# Design review: an antibody Fv against zebrafish UPF0538 protein C2orf76 homolog

The target was the UPF0538 protein C2orf76 homolog from Danio rerio.

Target sequence: MMCDRAVLTVRLVRSFEHRNFKPLVFKDVNLDQTVDEFISFVKQDISVRAGLPPPFRKFDYDTLKIIHQAHGAKTNELVMSLEDDEKLILREGCRLRACGVANETELAFFKMTDYIKFKADPHSEW

Starting Fv, numbered sequentially along each chain: VH: EVQLVQSGAEVKKPGESLKISCKGSGYTFTYSLIGWVRQMPGKGLEWMGIISPRSSKTRYSPSFQGQVTISADKSITTAYLQWSSLKASDTAMYYCAREGGIFSRDPFHWGQGTLVTVSS VL: DIVMTQTPLSSPVTLGQPASISCRSSQSLEDEDGFIKLYWLQQRPGQPPRLLIYEASKRASGVPDRFSGSGAGTDFTLKISRVEAEDVGVYYCMQTLKGPYTFGGGTKVEIK

The two are predicted to dock like this:
Amino acid sequence: MMCDRAVLTVRLVRSFEHRNFKPLVFKDVNLDQTVDEFISFVKQDISVRAGLPPPFRKFDYDTLKIIHQAHGAKTNELVMSLEDDEKLILREGCRLRACGVANETELAFFKMTDYIKFKADPHSEW
Amino acid sequence: EVQLVQSGAEVKKPGESLKISCKGSGYTFTYSLIGWVRQMPGKGLEWMGIISPRSSKTRYSPSFQGQVTISADKSITTAYLQWSSLKASDTAMYYCAREGGIFSRDPFHWGQGTLVTVSS
Amino acid sequence: DIVMTQTPLSSPVTLGQPASISCRSSQSLEDEDGFIKLYWLQQRPGQPPRLLIYEASKRASGVPDRFSGSGAGTDFTLKISRVEAEDVGVYYCMQTLKGPYTFGGGTKVEIK
Repeated sequence: MMCDRAVLTVRLVRSFEHRNFKPLVFKDVNLDQTVDEFISFVKQDISVRAGLPPPFRKFDYDTLKIIHQAHGAKTNELVMSLEDDEKLILREGCRLRACGVANETELAFFKMTDYIKFKADPHSEW
Repeated sequence: EVQLVQSGAEVKKPGESLKISCKGSGYTFTYSLIGWVRQMPGKGLEWMGIISPRSSKTRYSPSFQGQVTISADKSITTAYLQWSSLKASDTAMYYCAREGGIFSRDPFHWGQGTLVTVSS
Repeated sequence: DIVMTQTPLSSPVTLGQPASISCRSSQSLEDEDGFIKLYWLQQRPGQPPRLLIYEASKRASGVPDRFSGSGAGTDFTLKISRVEAEDVGVYYCMQTLKGPYTFGGGTKVEIK
């Protein structure tokens, strides 16, 4: 039997360019559930979680992506690659384990349309 | 490790042109904004402008609009600040600064500075 | 432009004693998502700026815990709980809520 309890960090992203995110920790996650089931679970948790500001509760997050530490970097900086979406974005209908999610995996949870805009042209509100 | 390495000090005369550089490493250059900050001798810091290397889109603070040009070459991960005609009042320390993206550990990193001296 | 006003201009401090630096903005620095776009920078003599604090209260990498930031709205404070010789320099607040980004005028911390 694979690990019965996984700890995942899910970073709720409101804004890529302004670094507006909040990390949530989920314990005892079943990695054999589907991405769709996990998204539903996270959204339900968000609706009732204490201390989460209203803008984070009602945002239409639709996409999970694995966050990796930069390969070959000598820093502890976590980066989300903009180049490996096919590999790192979790597909609907896929099980978490099969999509590469393991214990202590960090994920970004965001709106795909915001991500596409950010990839095309990262902006500050200058 | 994020690093911003600037070109060396410059001594110039009024009316001369100048282009100084800032080379970024340790991060993906096109995922961040990069900008320039001026510090006149004995004075505070002031933002001059920023550029998105991905789109080449620039923004300038009003007092620097038309006075300098900010550009970037993403193939060599380098940003530039340039003057077509220097004035004595351009004598200052110039810093480049990186504004990191969503998951950068720190939101800002700074170059070591380039001293520009403009005198007759 | 958002005006940033720092006090005091100079803060002479005895080694090991606390220092407190104030920054006031001309408008709230809280964005629509509830994030405060206020930063503190340290500039040691002859050195470039160094990020100390972001989001008003979060310490940047490698910043000792004797540095702390607080505040909301338009009023912000940087505190050094026990000033050390290496803390000599000029401290700036900075905002990125609206362009152009702006700095406070700076506060010089020095040992008396």

All structures and binding effects described here were predicted by a model, and none was measured in a laboratory.

## 1. VH Tyr31 to Glu and VH Arg105 to Pro

With VH Tyr31 changed to Glu and VH Arg105 to Pro, the candidate was expected to be a stronger binder than the starting design, and it became the parent. In CDR-H1, Glu31 still lay against target Ser81 and Leu82 and bonded to the Leu82 backbone, but lost tyrosine's hydrogen bonds to target Glu83. In CDR-H3, Pro105 stayed against target Glu77 and let go of Asn76. These losses did not explain the gain, and neither edit could be credited alone.

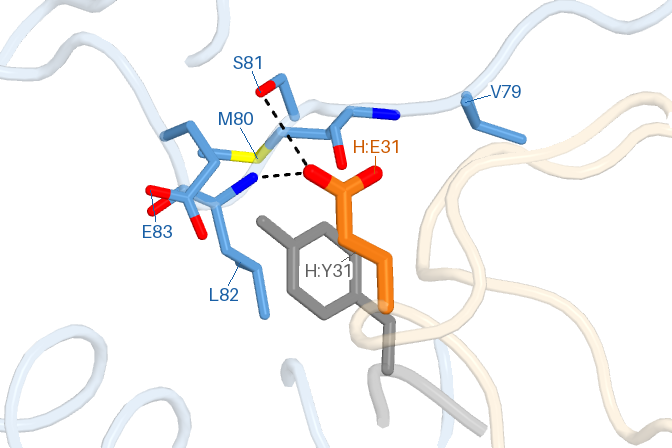
VH Tyr31 to Glu beside target Ser81, Leu82 and Glu83, with the old side chain gray, the new one orange and target residues blue. Throughout, dashed lines are the polar contacts of just the one model drawn; the description keeps to bonds found in a majority of the models.

## 2. VH Ser104 to Lys

Changing VH Ser104 to Lys was expected to give a far weaker binder, so the parent stood. Serine's hydrogen bond to target Glu77 gave way to lysine resting on target Val79, and the salt bridge from VH Arg98 to Glu77 disappeared. Although a positive charge near a glutamate can be attractive, the long side chain probably disrupted how CDR-H3 met this loop.

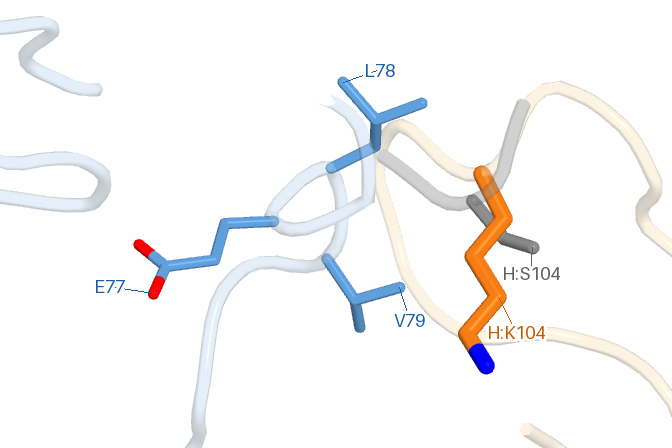
VH Ser104 to Lys beside target Glu77, Leu78 and Val79.

## 3. VL Gly99 to Trp

VL Gly99 to Trp left predicted binding about the same and was not kept. The CDR-L3 glycine had only grazed target Glu125 and Trp126, and tryptophan found no consistent contact at all. Added bulk alone did not engage the target's C-terminal tail.

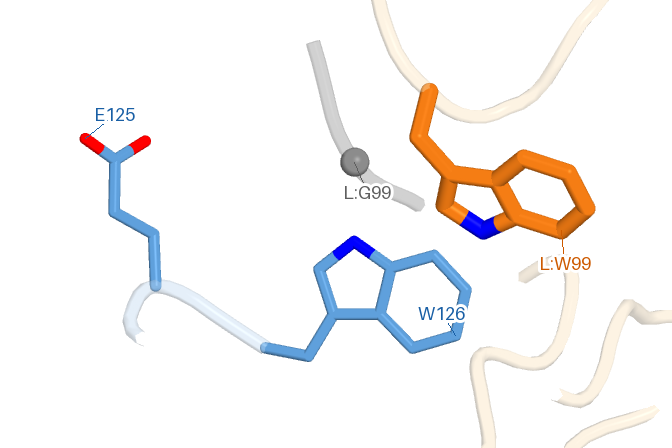
VL Gly99 to Trp near target Glu125 and Trp126.

## 4. VL Arg59 to Leu

The candidate carrying VL Arg59 to Leu was expected to be a slightly stronger binder and became the parent. Neither residue at this CDR-L2 position held a contact with the target. Elsewhere, VH Ser52 settled against target Pro122 and VH Lys57 against target Asp121, but nothing directly linked the edit to the small gain.

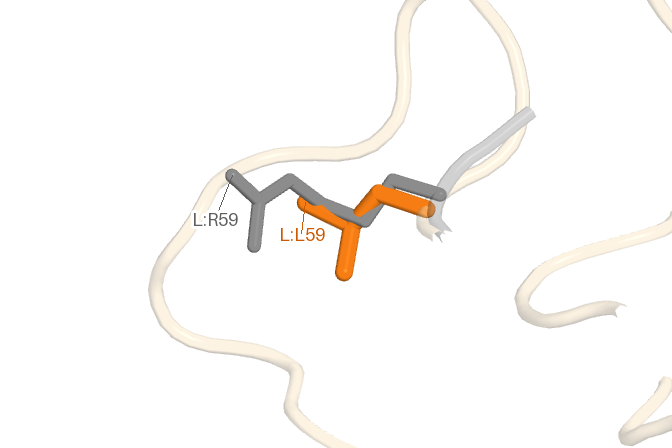
VL Arg59 to Leu, with no target residue close enough to draw.

## 5. VH Ile102 to Pro

A far weaker binder was expected from VH Ile102 to Pro, and the edit was dropped. Isoleucine had nestled against target Val13, Phe16 and Arg19, whereas proline met Phe16 and Phe118. Proline restricts the backbone and lacks an amide hydrogen, so strain in CDR-H3 may have mattered more than the change of partners.

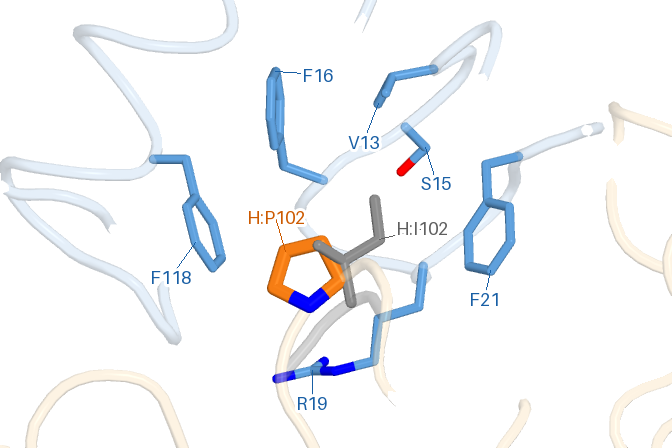
VH Ile102 to Pro among target Val13, Phe16, Arg19 and Phe118.

## 6. VH Glu31 to Asp

Shortening VH Glu31 to Asp made little difference to expected binding, and Glu stayed. Aspartate still touched target Leu82 but lost the hydrogen bond to its backbone and the contact with target Ser81. Those interactions apparently contributed little, or were offset by new hydrogen bonds to the target's tail.

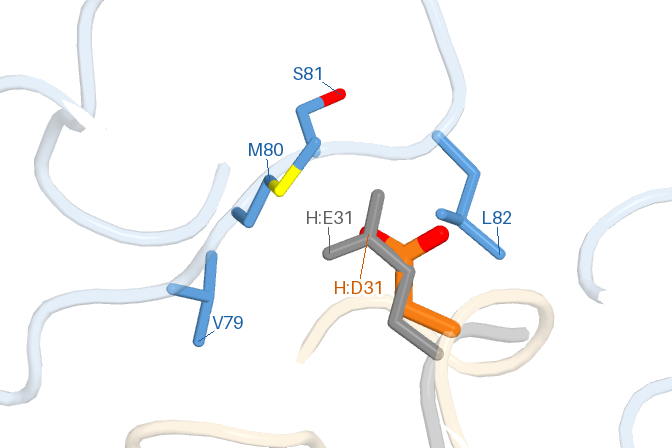
VH Glu31 to Asp beside target Ser81 and Leu82.

## 7. VL Phe35 to Tyr and VL Gly99 to Pro

Together, VL Phe35 to Tyr and VL Gly99 to Pro were expected to give a binder comparable to the parent, and the pair was not adopted. Tyr35 kept target Asn20 and Phe56 as neighbours, trading contact with Lys22 for a hydrogen bond to the Phe21 backbone. Pro99 rested on target Glu125 and Trp126, which glycine had only brushed. Small opposing effects could have cancelled.

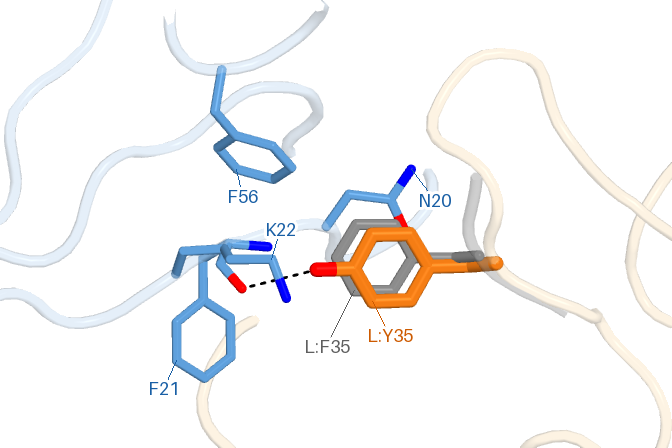
VL Phe35 to Tyr among target Asn20, Phe21, Lys22 and Phe56.

## 8. VH Gly26 to Tyr

Predicted binding held level when VH Gly26 became Tyr, so the parent was retained. Glycine had made no lasting contact, while Tyr26 formed a hydrogen bond to target Thr75. That bond used the binder's backbone, leaving the new ring without an evident role.

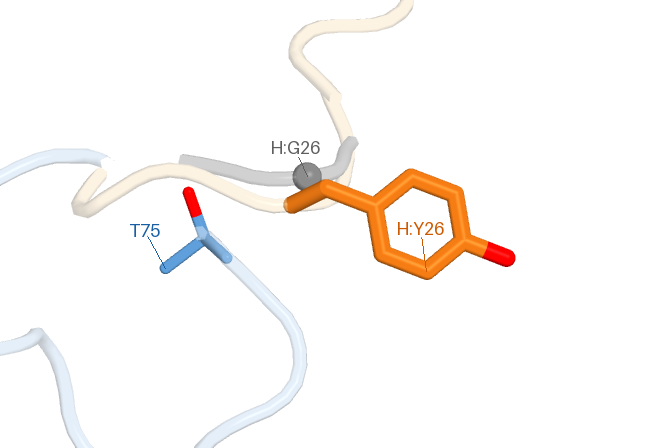
VH Gly26 to Tyr near target Thr75.

## 9. VH Leu33 to Gly

VH Leu33 to Gly was expected to make a stronger binder and was carried forward. The CDR-H1 leucine had leaned on target His123, whereas glycine scarcely reached target Pro122. Meanwhile, VH Ser52 gained a hydrogen bond to target Asp121, and VH Arg54 one to the target Lys119 backbone. Removing the side chain may have given the tail room to settle against CDR-H2.

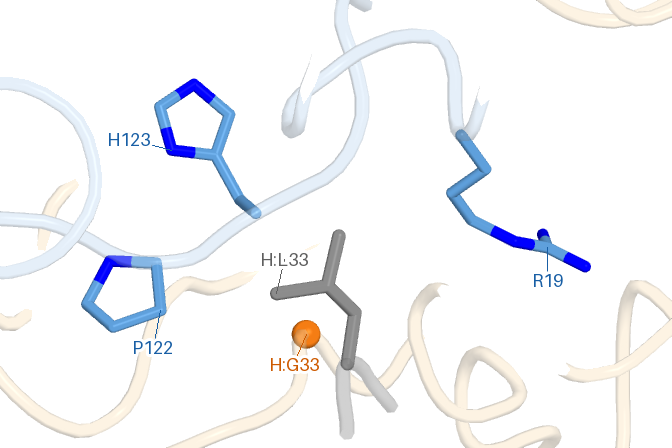
VH Leu33 to Gly near target Arg19, Pro122 and His123.

## 10. VL Asp31 to Asn

With VL Asp31 changed to Asn, the candidate was expected to be a weaker binder and was set aside. Both residues hydrogen bonded to target Asn20, but the VH Gly101 backbone lost its bond to target Arg19, and VH Arg54 its salt bridge to target Glu83. The negative charge may have suited a target region containing Arg14 and Arg19, although the direct contact did not show why.

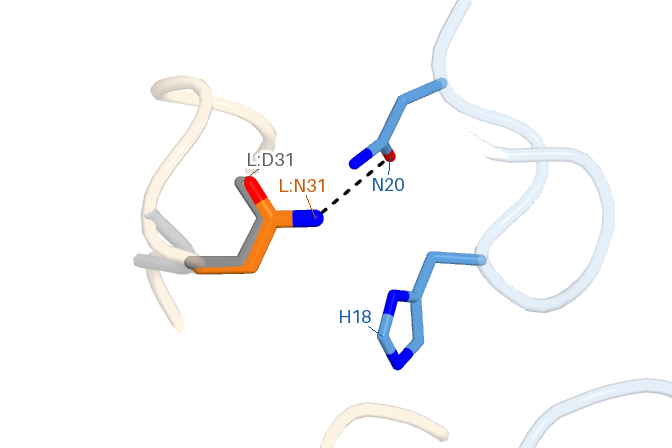
VL Asp31 to Asn beside target His18 and Asn20.

## 11. VH Ser52 to Glu and VH Phe103 to Leu

Pairing VH Ser52 to Glu with VH Phe103 to Leu was expected to yield a weaker binder, and neither was kept. Glu52 lost serine's hydrogen bonds to target Asp121 and the Pro122 backbone, bonding to the Ser124 backbone instead. Leu103 kept target Val13 and Phe21, added Met80 and met Arg11 through a backbone hydrogen bond, but no longer reached Ile67 or Ala108. An acid near target Asp121, poorer coverage of the hydrophobic patch, or both could have been responsible.

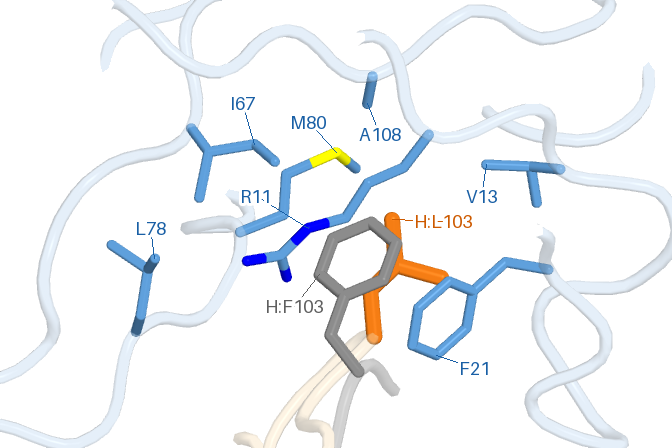
VH Phe103 to Leu among target Arg11, Val13, Phe21, Ile67, Met80 and Ala108.

## 12. VH Arg54 to Val and VL Tyr101 to Leu

VH Arg54 to Val with VL Tyr101 to Leu produced a candidate expected to bind much like the parent, which stayed in place. Val54 preserved contact with target Pro122 but gave up the Glu83 salt bridge and the Lys119 backbone bond. Leu101 remained against target Trp126 without tyrosine's bond to the Glu125 backbone. These polar contacts seemed replaceable, perhaps helped by new bonds from CDR-H1 to target Ser81 and Glu83.

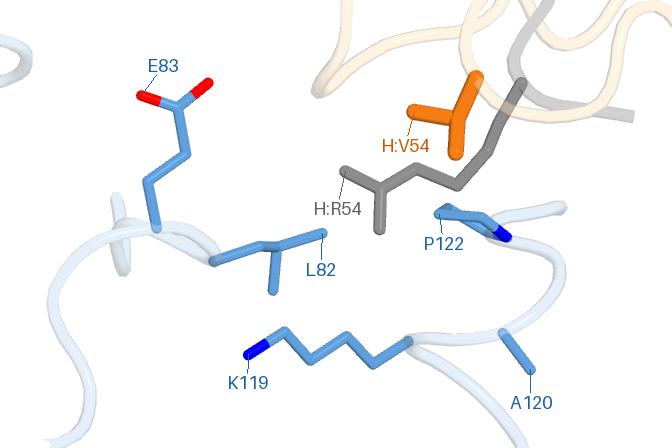
VH Arg54 to Val near target Glu83, Lys119 and Pro122.

## 13. VH Ser104 to Thr

No clear change in binding was expected from VH Ser104 to Thr, and Ser remained. Threonine kept the hydrogen bond from its backbone to target Arg19, and both touched and bonded to target Glu77, which serine did not do in this parent. Set beside the lysine result, this suggested that the position suited a small hydroxyl-bearing side chain.

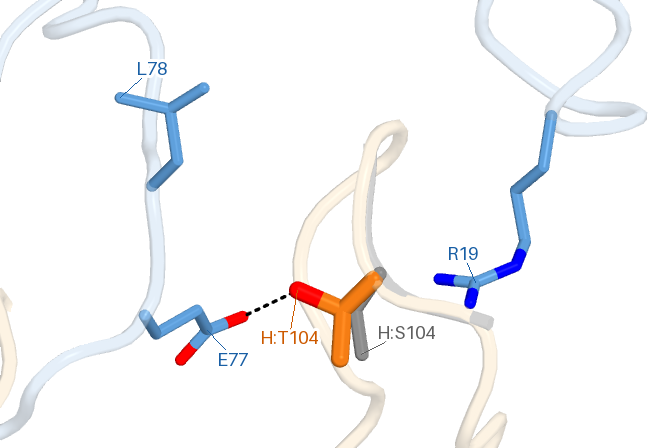
VH Ser104 to Thr beside target Arg19, Glu77 and Leu78.

## 14. VL Asp31 to Asn and VL Leu59 to Arg

Combining VL Asp31 to Asn with the reversal of VL Leu59 to Arg was expected to give a weaker binder, so both were discarded. Asn31 maintained the hydrogen bond to target Asn20, and VL position 59 stayed out of contact. The contacts offered no explanation, but Asn31 alone had caused a similar decline in candidate 10 and was the likelier cause.

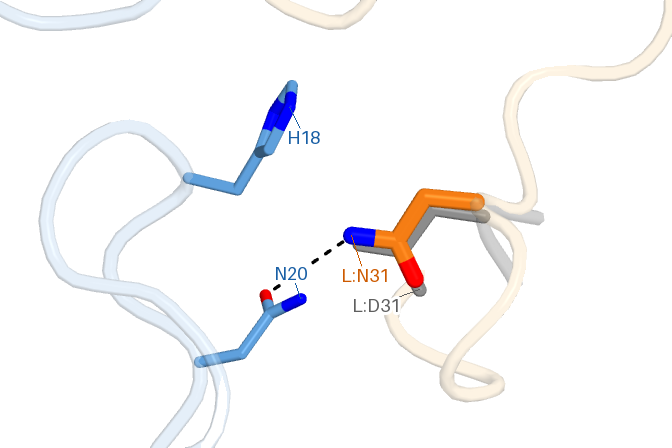
VL Asp31 to Asn near target His18 and Asn20.

## 15. VH Phe103 to Leu and VL Asp31 to Leu

The candidate with VH Phe103 to Leu and VL Asp31 to Leu was expected to be a far weaker binder and went no further. VH Leu103 again fell short of target Ile67 and Ala108. VL Leu31 lay against target His18, but its nonpolar side chain could not replace aspartate's hydrogen bond to target Asn20. Disturbing a hydrophobic site and a polar site together plausibly caused the large drop, though each edit's share was unknown.

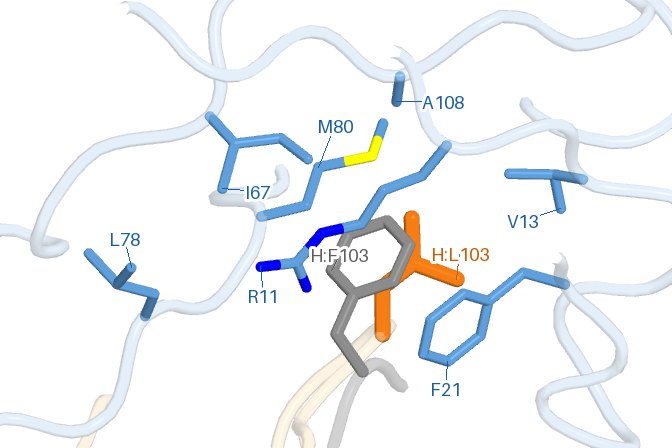
VH Phe103 to Leu beside target Val13, Phe21, Ile67, Met80 and Ala108.

## 16. VH Pro105 to Arg and VL Leu59 to Arg

Reverting VH Pro105 to Arg and VL Leu59 to Arg left expected binding essentially unchanged, and the parent continued. Proline had only skimmed target Arg19, while Arg105 lay on target Phe21 and bonded through its backbone to target Glu77. VL position 59 again had no partner. Neither earlier edit appeared essential in this background.

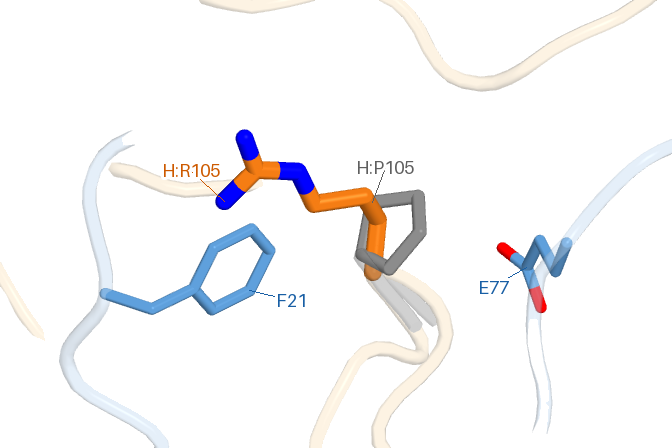
VH Pro105 to Arg near target Phe21 and Glu77.

## 17. VL Gly99 to Pro

On its own, VL Gly99 to Pro was expected to give a slightly stronger binder, which became the parent. Proline turned a glancing approach to target Trp126 into close contact. VH Ser52, Lys57 and Glu99 also engaged that tryptophan, while VH Trp47 released it. The compact ring may have offered a ledge that the bulky tryptophan of candidate 3 could not, though no benefit had shown alongside VL Tyr35 in candidate 7.

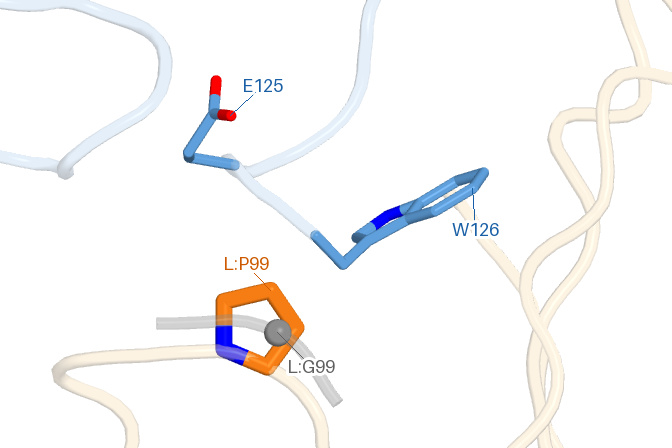
VL Gly99 to Pro beside target Glu125 and Trp126.

## 18. VL Gly34 to Tyr and VL Pro99 to Gly

VL Gly34 to Tyr together with VL Pro99 to Gly was expected to bind about as well as the parent and was not taken up. Tyr34 reached target Pro53 and Pro55 from a position previously out of contact, while Gly99 retained only a faint touch on target Trp126. Aromatic rings often stack well on prolines, so a small gain may have balanced a small loss.

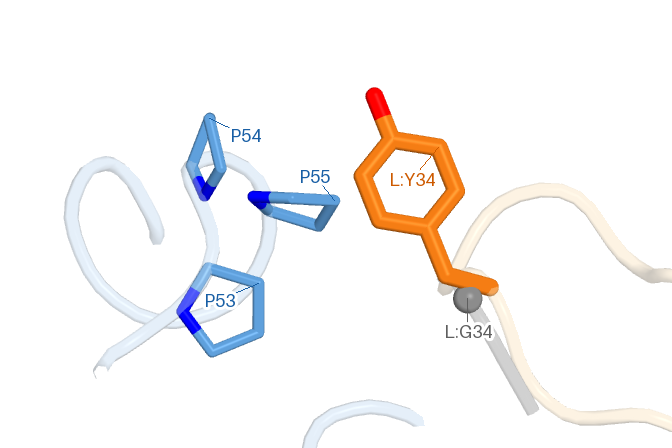
VL Gly34 to Tyr near target Pro53, Pro54 and Pro55.

## The resulting design and what this target wants

Candidate 17 was the best overall and was expected to be a far stronger binder than the starting design, with a confidently predicted interface. It carried VH Tyr31 to Glu, VH Leu33 to Gly, VH Arg105 to Pro, VL Arg59 to Leu and VL Gly99 to Pro.

Final Fv: VH: EVQLVQSGAEVKKPGESLKISCKGSGYTFTESGIGWVRQMPGKGLEWMGIISPRSSKTRYSPSFQGQVTISADKSITTAYLQWSSLKASDTAMYYCAREGGIFSPDPFHWGQGTLVTVSS VL: DIVMTQTPLSSPVTLGQPASISCRSSQSLEDEDGFIKLYWLQQRPGQPPRLLIYEASKLASGVPDRFSGSGAGTDFTLKISRVEAEDVGVYYCMQTLKPPYTFGGGTKVEIK

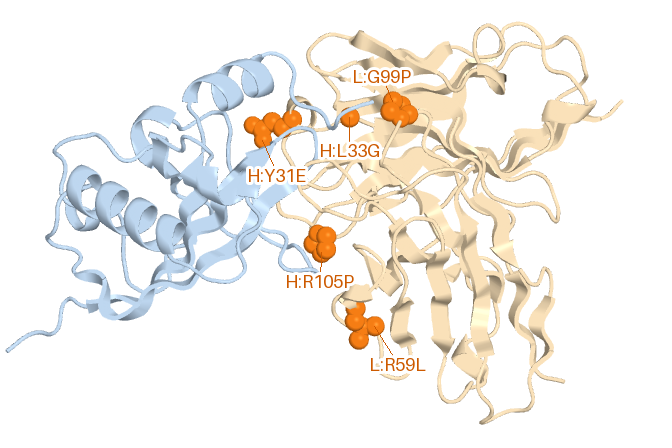
The whole final complex, with the target pale blue, the binder pale orange and side chains that differ from the start as orange spheres.

The predictions favored a hydrophobic CDR-H3 tip. VH Phe103 covered target Arg11, Val13, Phe21, Ile67, Met80 and Ala108, while VH Ile102 ended against target Phe16 and Phe118. Beside them, VH position 104 suited Ser or Thr, and VH Arg98 formed a salt bridge with target Glu77.

In CDR-L1, they favored Asp at VL position 31. It joined VL Asp33 and Lys37 in hydrogen bonding to target Asn20, with Asp33 also pairing with target Arg14 and the VL Phe35 ring lying against target Phe56.

Along the target's tail, the predictions favored Gly at VH position 33 and, slightly, Pro at VL position 99 against target Trp126. VH Ser52 and Ser55 supplied small polar partners for target Asp121.

The changes to avoid for predicted binding were Pro at VH 102, Lys at VH 104 and loss of the acid at VL 31. Leu at VH 103 and Glu at VH 52 were also suspect, although they appeared only in paired edits. Extra aromatic rings at the rim of the interface brought no clear predicted benefit.